The target was a deaminase from a Campylobacterota bacterium, possibly one domain of the full protein.

Target sequence: MKFVTTSDAPAAIGPYSQAVIAHGLVYTSGQLGLLPNGELADSSAGKQMYQIMKNLYYILDTAGSQLTDVIKTTIYLEDMRDFEEMNEIYTYHFKEHKPARTTIAVRSLPMGVKIMIDCVALAHTNADFG

Starting nanobody (VHH) sequence, numbered sequentially along the chain: QVQLQESGGGLVQAGGSLRLSCAASGIIFNIDYMAWYRQTPGKQRERIAIINFTGDIEYVDSVKGRFTISRDDAKNTMYLQMNSLIPEDTAVYYCNLGLRRRGKDYEFWGRGTQVTVSS

Here is the predicted structure of the unmutated complex.
């Protein structure tokens, strides 16, 4: 089991890791639209979504993975009215790759953010990636 | 590797319009910004428009209100719509892309496309 840390994504500020690698899989923590320094990137759902995808990218890249290796995404929305904007940005980043996906609306999210996403991806654990 | 290709340049009469395209290929799933530059003979290359990864846009004053940068999220393609062209817009237009990977910043350039505005 390997713990993933990168300064290019928001640091873990509690009893969790940015991601964990086990059994050939990368499990990310829920990513918020925060800058690496922990400040909220923007109040809008769309800009938070862009920042989330950036954070996921850096965590996956550090783990020897990439967006095309993602097999499952879980998307938590504070308000389902943000679904279409989230989905457009999601589609921009994943392009033709289609992970299994769950999207739900929740009562609240940490720090009052509008979107949180976690994912599971294939880990490339051999020297080919790193 | 990342490659950029501009298209849509050419000759146009003053007051006319052109639309430039910049297609990005390669490993491009993490773009920090895309930008348009232009260069006239004897002058330094000037950034005229930029769009960052969240969609925020800036223009230089000389093109503001006449030029519009946009991107097609599905195609990794950026556009520059140029309206109300004047002879002073004659230049080679370059596409520029920046990204960061594994703690390092990378910058890529297209080969450029000529725009000529006749009076």
């Amino acid at each position: 089991m390997k713990f993933v840390t990168t300064s290019d994504a928001p640091a873990a500020i509690g009893p969790y890791s940015q991601a964990v690698i086990a059994h050939g899989l990368v499990y990310t923590s829920g990513q918020l639209g925060l800058l690496p320094n922990g400040e909220l990137a923007d109040s809008s759902a769309g800009k938070q979504m862009y920042q989330i995808m950036k954070n996921l990218y850096y965590i996956l890249d550090t783990a020897g993975s990439q967006l095309t290796d993602v097999i499952k995404t879980t998307i938590y929305l504070e308000d389902m009215r943000d679904f279409e904007e989230m989905n457009e940005i999601y589609t921009y980043h994943f392009k033709e790759h289609k992970p299994a996906r769950t999207t739900i609306a929740v009562r609240s999210l940490p720090m009052g953010v509008k979107i949180m996403i976690d994912c599971v991806a294939l880990a490339h654990t051999n020297a080919d990636f790193g | 590797q990342v490659q950029l290709q501009e298209s849509g340049g050419g000759l146009v009469q003053a007051g006319g319009s052109l639309r430039l395209s910049c297609a990005a290929s390669g490993i491009i799933f993490n773009i920090d910004y895309m930008a348009w530059y232009r260069q006239t003979p004897g002058k330094q290359r000037e950034r005229i428009a930029i769009i960052n990864f969240t969609g925020d846009i800036e223009y230089v004053d000389s093109v503001k209100g006449r030029f519009t940068i946009s991107r097609d999220d599905a195609k990794n393609t950026m556009y520059l719509q140029m309206n109300s062209l004047i002879p002073e817009d004659t230049a080679v237009y370059y596409c520029n892309l920046g990204l960061r990977r594994r703690g390092k910043d990378y910058e890529f350039w297209g080969r450029g496309t000529q725009v000529t505005v006749s009076s």

All structures and binding effects described here were computed and are not experimental observations.

## Candidate 1

The binder was mutated from I to A at position 31 (CDR1) and F to M at position 53 (CDR2). Predicted affinity was far lower, and the starting design remained the incumbent. The I31 backbone had hydrogen-bonded to target K54, while F53 had rested against target Y50, Q51 and K54. Flexible methionine may cover this helical surface less well than a flat ring, but no reliable complex was obtained.

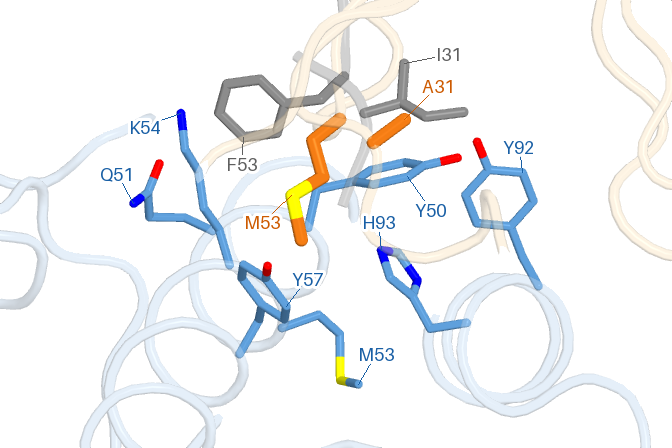
F to M at position 53 and I to A at position 31 near target Y50, Q51 and K54, with old side chains gray, new ones orange and target residues blue. Only one of the repeated predictions is pictured each time, with dashes for its possible hydrogen bonds; some don't hold up in repeat predictions, and the text doesn't count them.

## Candidate 2

Pairing F to V at position 29 (CDR1) with F to M at position 53 scored far below the incumbent. The pairing removed the ring lying against target Y57 and the ring covering target Y50, Q51 and K54, and the binder's placement became uncertain. Both candidates so far shared M53, suggesting a role for F53 without isolating it.

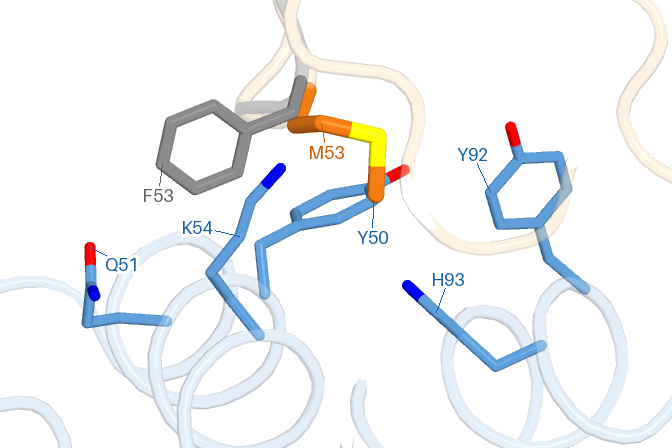
F to M at position 53, overlaid on the earlier pose, near target Y50, Q51 and K54.

## Candidate 3

F to S at position 29 with G to T at position 103 (CDR3) was predicted to be severely damaging. No dependable binding mode emerged. Serine offered little surface to target Y57, and branched threonine may have restricted the loop where the G103 backbone had hydrogen-bonded to target D8.

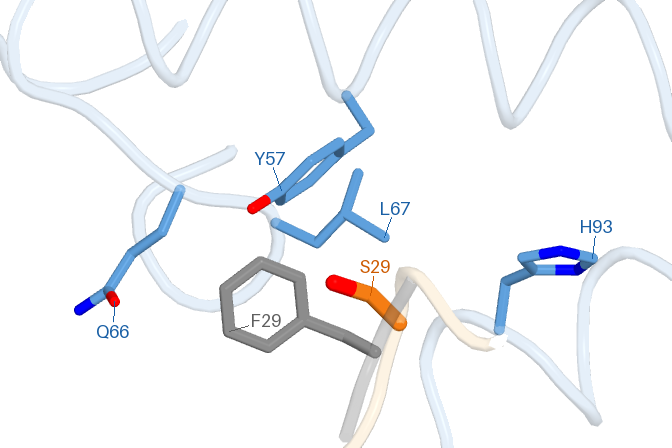
F to S at position 29, overlaid on the earlier pose, near target Y57 and H93.

## Candidate 4

This candidate combined F to R at position 29, F to D at position 53, R to K at position 100 (CDR3) and G to S at position 103. It scored far below the incumbent and could not be placed reliably. Charged groups replaced both interface phenylalanines. R100 had formed a salt bridge with target D8 and leaned on target Y58; lysine retained its charge but lacked the flat guanidinium group suited to an aromatic neighbour.

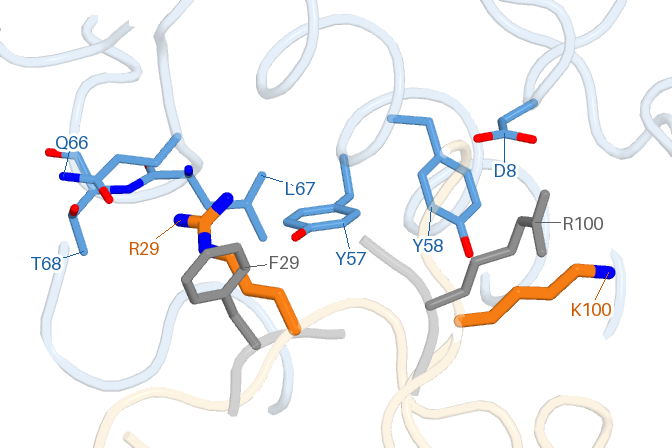
F to R at position 29 and R to K at position 100, overlaid on the earlier pose, near target D8, Y57 and Y58.

## Candidate 5

With F to N at position 29 and T to N at position 54 (CDR2), predicted affinity was higher, and both mutations entered the incumbent. T54 had contacted only target Y50. N54 kept that contact, lay against target K47 and gained a backbone hydrogen bond to it. N29 left target Y57 and merely grazed K95, so the benefit plausibly came from CDR2, and a ring at position 29 appeared dispensable.

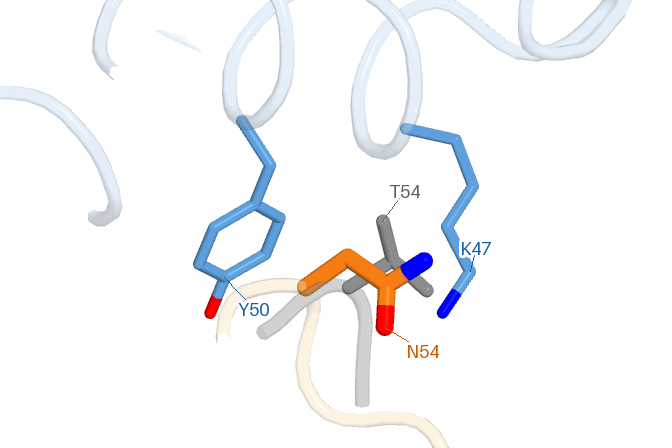
T to N at position 54 beside target K47 and Y50.

## Candidate 6

The mutations were G to T at position 26 (CDR1), F to I at position 53, and, in CDR3, L to Q at position 99 and R to A at position 101. Predicted affinity fell sharply, and the binding mode was unresolved. G26 and L99 had made no persistent target contact, and R101 had only brushed target Y57, D61 and F129. F53 was therefore the likeliest loss, with branched isoleucine perhaps unable to reproduce its broad face.

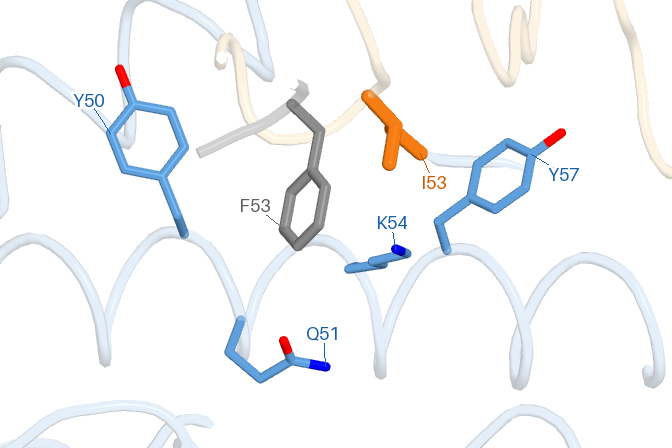
F to I at position 53 near target Y50, Q51 and K54.

## Candidate 7

D to Q at position 56 (CDR2) and R to F at position 100 together scored far below the incumbent. D56 had formed a salt bridge with target K47, and R100 another with target D8. Neutral replacements could supply neither charge pair, which may explain why no trustworthy complex was found.

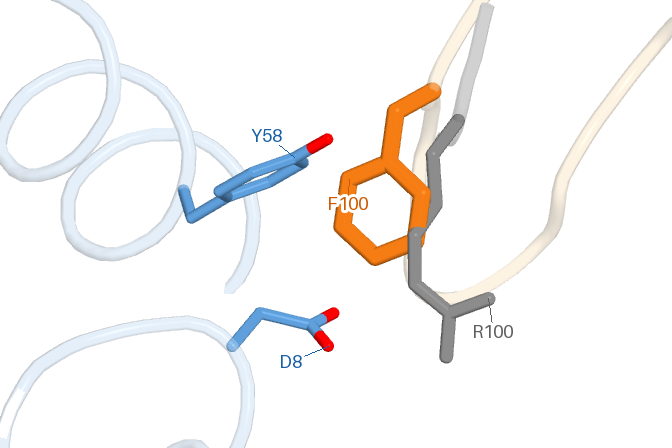
R to F at position 100, overlaid on the earlier pose, near target D8 and Y58.

## Candidate 8

In CDR1, N to F at position 30 and D to N at position 32 were predicted to be advantageous, and both were carried forward. F30 gave up asparagine's hydrogen bond to target K54 but stayed against K54 and Y57 and reached target H93. N32 retained the hydrogen bond to target Y58 while losing the salt bridge with K54. The I31 backbone bond to K54 also disappeared. Broader nonpolar coverage apparently outweighed these polar interactions, although neither mutation was tested alone.

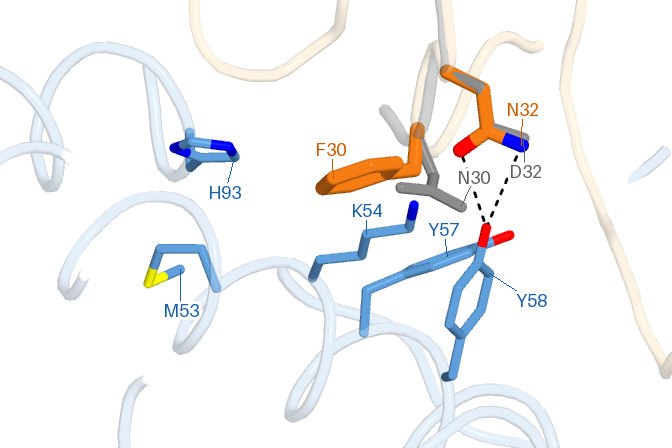
N to F at position 30 and D to N at position 32 near target K54, Y57, Y58 and H93.

## Candidate 9

This candidate carried I to L at position 27 (CDR1), F to L at position 30, R to T at position 101 and R to K at position 102 (CDR3). Predicted affinity was much lower. Position 27 stayed off the interface. L30 still met target K54 and Y57 but missed H93, and binder F53 lost contact with target Q51. T101 and K102 hydrogen-bonded to target D61, replacing the arginines' salt bridges, and position 101 no longer reached target F129. Reduced packing and weaker charge pairing could both have contributed.

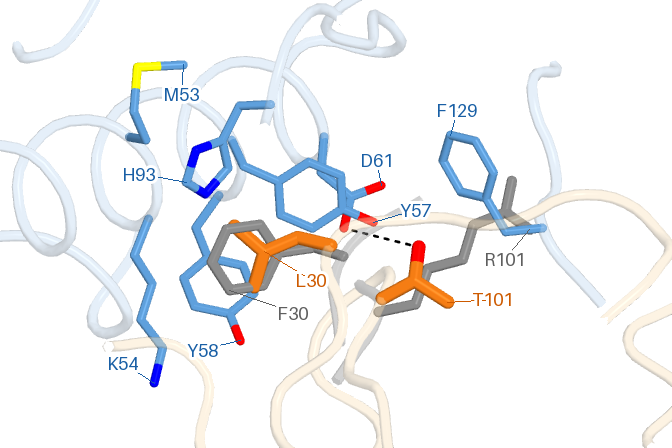
F to L at position 30 and R to T at position 101 near target K54, Y57, D61, H93 and F129.

## Candidate 10

G to R at position 55 (CDR2) with R to E at position 100 was predicted to be highly damaging. The model gave no firm placement. G55 had sat at the fringe of target K47, so arginine there risked repulsion between positive charges. E100 likewise put an acid where arginine had paired with target D8.

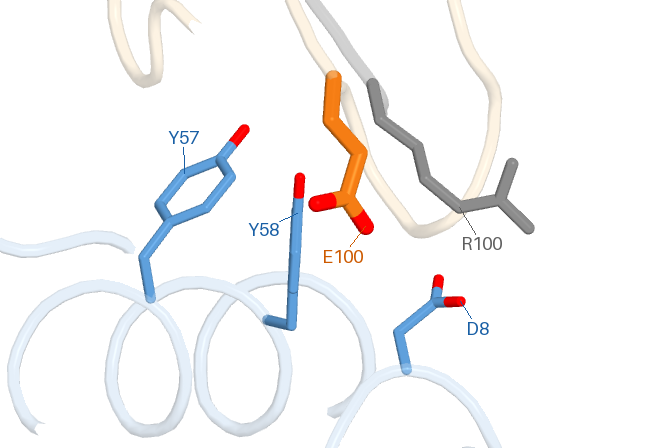
R to E at position 100, overlaid on the earlier pose, near target D8 and Y58.

## Candidate 11

The mutations N to V at position 29, N to W at position 54, R to H at position 100 and R to T at position 101 scored far below the incumbent. No convincing complex remained. N29 had by then settled against target Y57, a contact valine might have kept. Bulky tryptophan may have crowded target K47 and Y50, while histidine and threonine were poorly equipped to maintain the salt bridges with target D8 and D61.

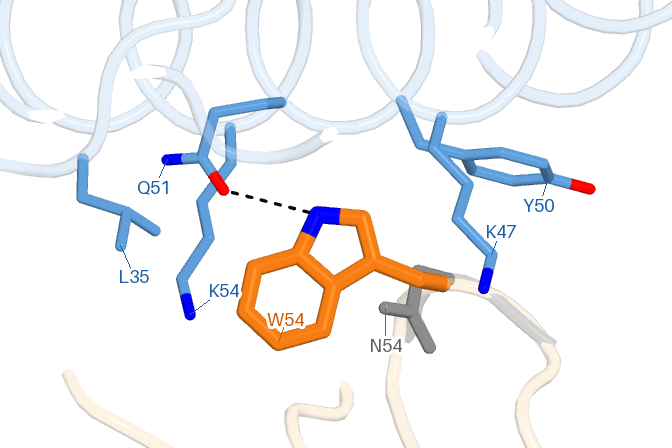
N to W at position 54 near target K47, Y50 and Q51.

## Candidate 12

N to S at position 29 accompanied three reversions: F to N at position 30, N to D at position 32 and N to T at position 54. Predicted affinity dropped steeply. N30 regained its hydrogen bond to target K54, and D32 its salt bridge with the same residue. However, contact with target H93 and the backbone bond from position 54 to target K47 were lost, and S29 scarcely reached target Y57. The restored polar interactions evidently did not compensate.

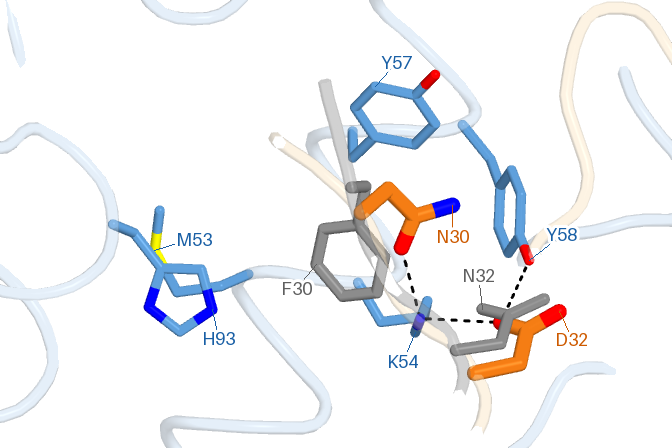
F to N at position 30 and N to D at position 32 near target K54, Y57, Y58 and H93.

## Candidate 13

F to A at position 30 plus R to Y at position 100 was predicted to be strongly damaging. The binder's position was poorly defined. Alanine was too small to span target K54, Y57 and H93, and tyrosine, although a plausible neighbour for target Y58, had no positive charge for target D8.

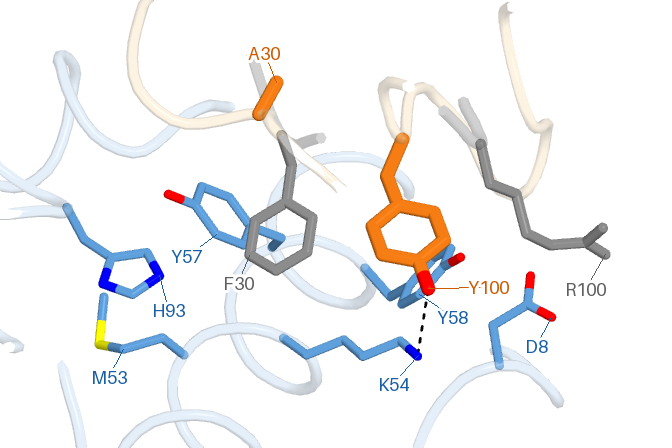
R to Y at position 100 and F to A at position 30 near target D8, K54, Y57 and Y58.

## Candidate 14

With F to Y at position 30 and R to E at position 100, predicted affinity was far lower. No reliable arrangement was found. Tyrosine preserved the ring that had covered target K54, Y57 and H93, adding only a hydroxyl. The charge reversal beside target D8, shared with candidate 10, was the more probable cause, leaving tyrosine's own effect unknown.

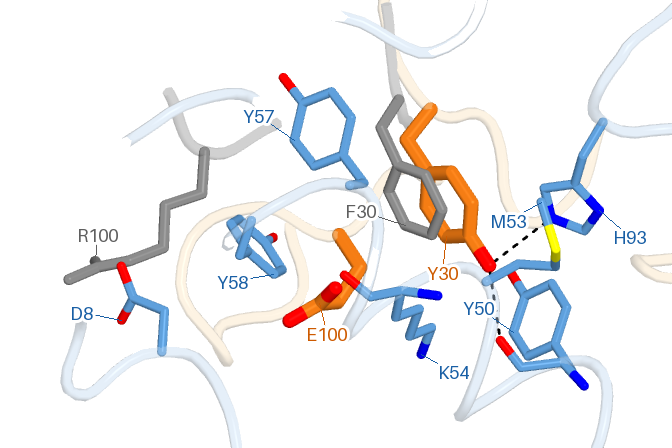
F to Y at position 30 and R to E at position 100 near target D8, K54, Y57 and Y58.

## Candidate 15

Combining N to F at position 29 with R to V at position 102 scored far below the incumbent. The complex was again uncertain. Phenylalanine had been accommodated beside target Y57 in the starting design, though without F30 next to it. R102 had held target D61 through a backbone hydrogen bond and a salt bridge, and valine's side chain offered that carboxylate no polar partner.

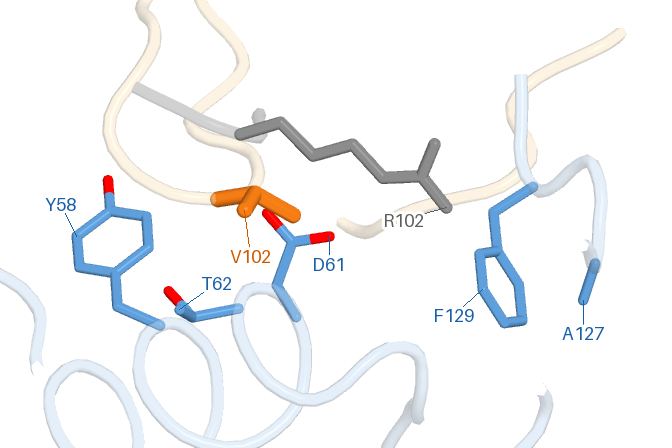
R to V at position 102, overlaid on the earlier pose, near target D61 and F129.

## Candidate 16

Predicted affinity for F to V at position 30 with G to Y at position 103 was much lower. No credible placement resulted. Valine probably covered less of target K54, Y57 and H93. G103 had only skimmed target D8, so any cost of tyrosine may have come from crowding or an altered loop shape.

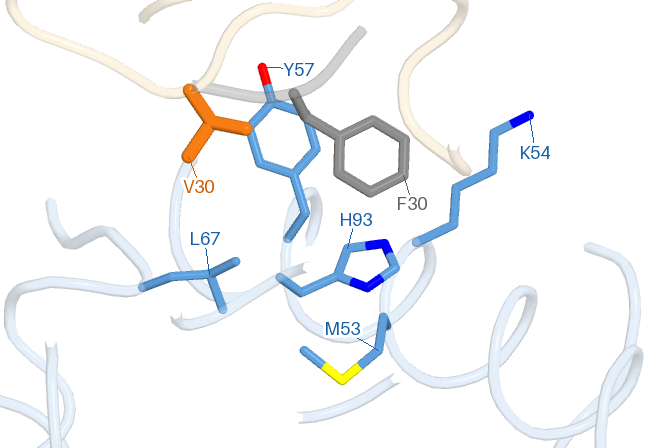
F to V at position 30 near target K54, Y57 and H93.

## Candidate 17

The mutations were N to S at position 29, G to F at position 55, L to Y at position 99 and R to H at position 102. Together they were predicted to be advantageous, and all joined the incumbent. Where glycine had barely reached target K47, F55 lay against target Y50 and Y92, and framework R71 gained a hydrogen bond to Y92. H102 kept the backbone bond to target D61 and exchanged the salt bridge for a hydrogen bond. S29 had little contact with target Y57, and Y99 had no persistent partner. The added aromatic packing was the most plausible benefit, though it was not isolated.

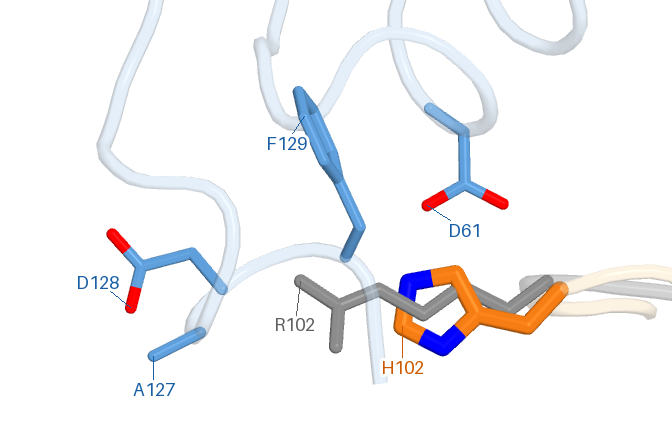
R to H at position 102 near target D61 and F129.

## Candidate 18

This candidate introduced F to N at position 30, I to V at position 31, N to E at position 32 and F to G at position 55. It scored far below the incumbent. N30 hydrogen-bonded to target Y57 but no longer lay against K54, and position 31 remained without a steady contact. N32 had hydrogen-bonded to target K54 and Y58; E32 kept the Y58 bond and formed a salt bridge with K54. G55 lost the packing against target Y50 and Y92, and the bond from binder R71 to Y92 vanished. Again, a salt bridge with K54 apparently could not offset lost aromatic surface.

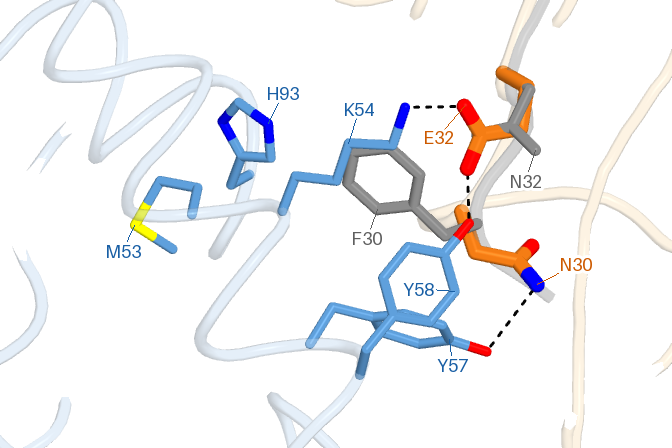
F to N at position 30 and N to E at position 32 near target K54, Y57 and Y58.

## Overall best design

Candidate 17 was the best design, with a confidently modelled interface and far higher predicted affinity than the start. It carried the new residues S29, F30, N32, N54, F55, Y99 and H102.

Final sequence: QVQLQESGGGLVQAGGSLRLSCAASGIISFINYMAWYRQTPGKQRERIAIINFNFDIEYVDSVKGRFTISRDDAKNTMYLQMNSLIPEDTAVYYCNLGYRRHGKDYEFWGRGTQVTVSS

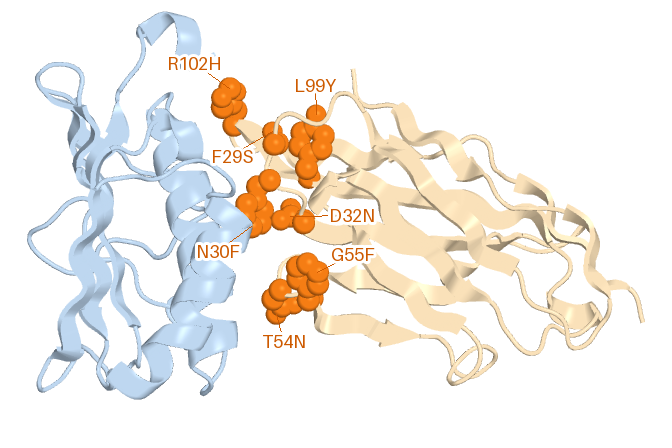
The whole final complex, with the target pale blue, the binder pale orange and side chains that differ from the start as orange spheres.

## What the predictions favored

The predictions favored aromatic coverage of the target's helical face: binder F30 against K54 and Y57, F53 against Y50, Q51 and K54, and F55 against Y50 and Y92. Neutral amides suited the neighbouring positions, with binder N32 bonding to target K54 and Y58, and the N54 backbone to target K47. Framework R71 and D73 added hydrogen bonds to target Y92.

Around this core, the favored design paired an acid at position 56 with target K47, arginine at position 100 with target D8 and Y58, and a hydrogen-bonding side chain at position 102 with target D61. Position 29 accepted small polar residues.

Changes to avoid were replacing F53 or R100, shrinking F30 or F55, enlarging G103, and giving up aromatic packing for a salt bridge with target K54. Because every candidate combined mutations, these position-specific preferences remain inferences.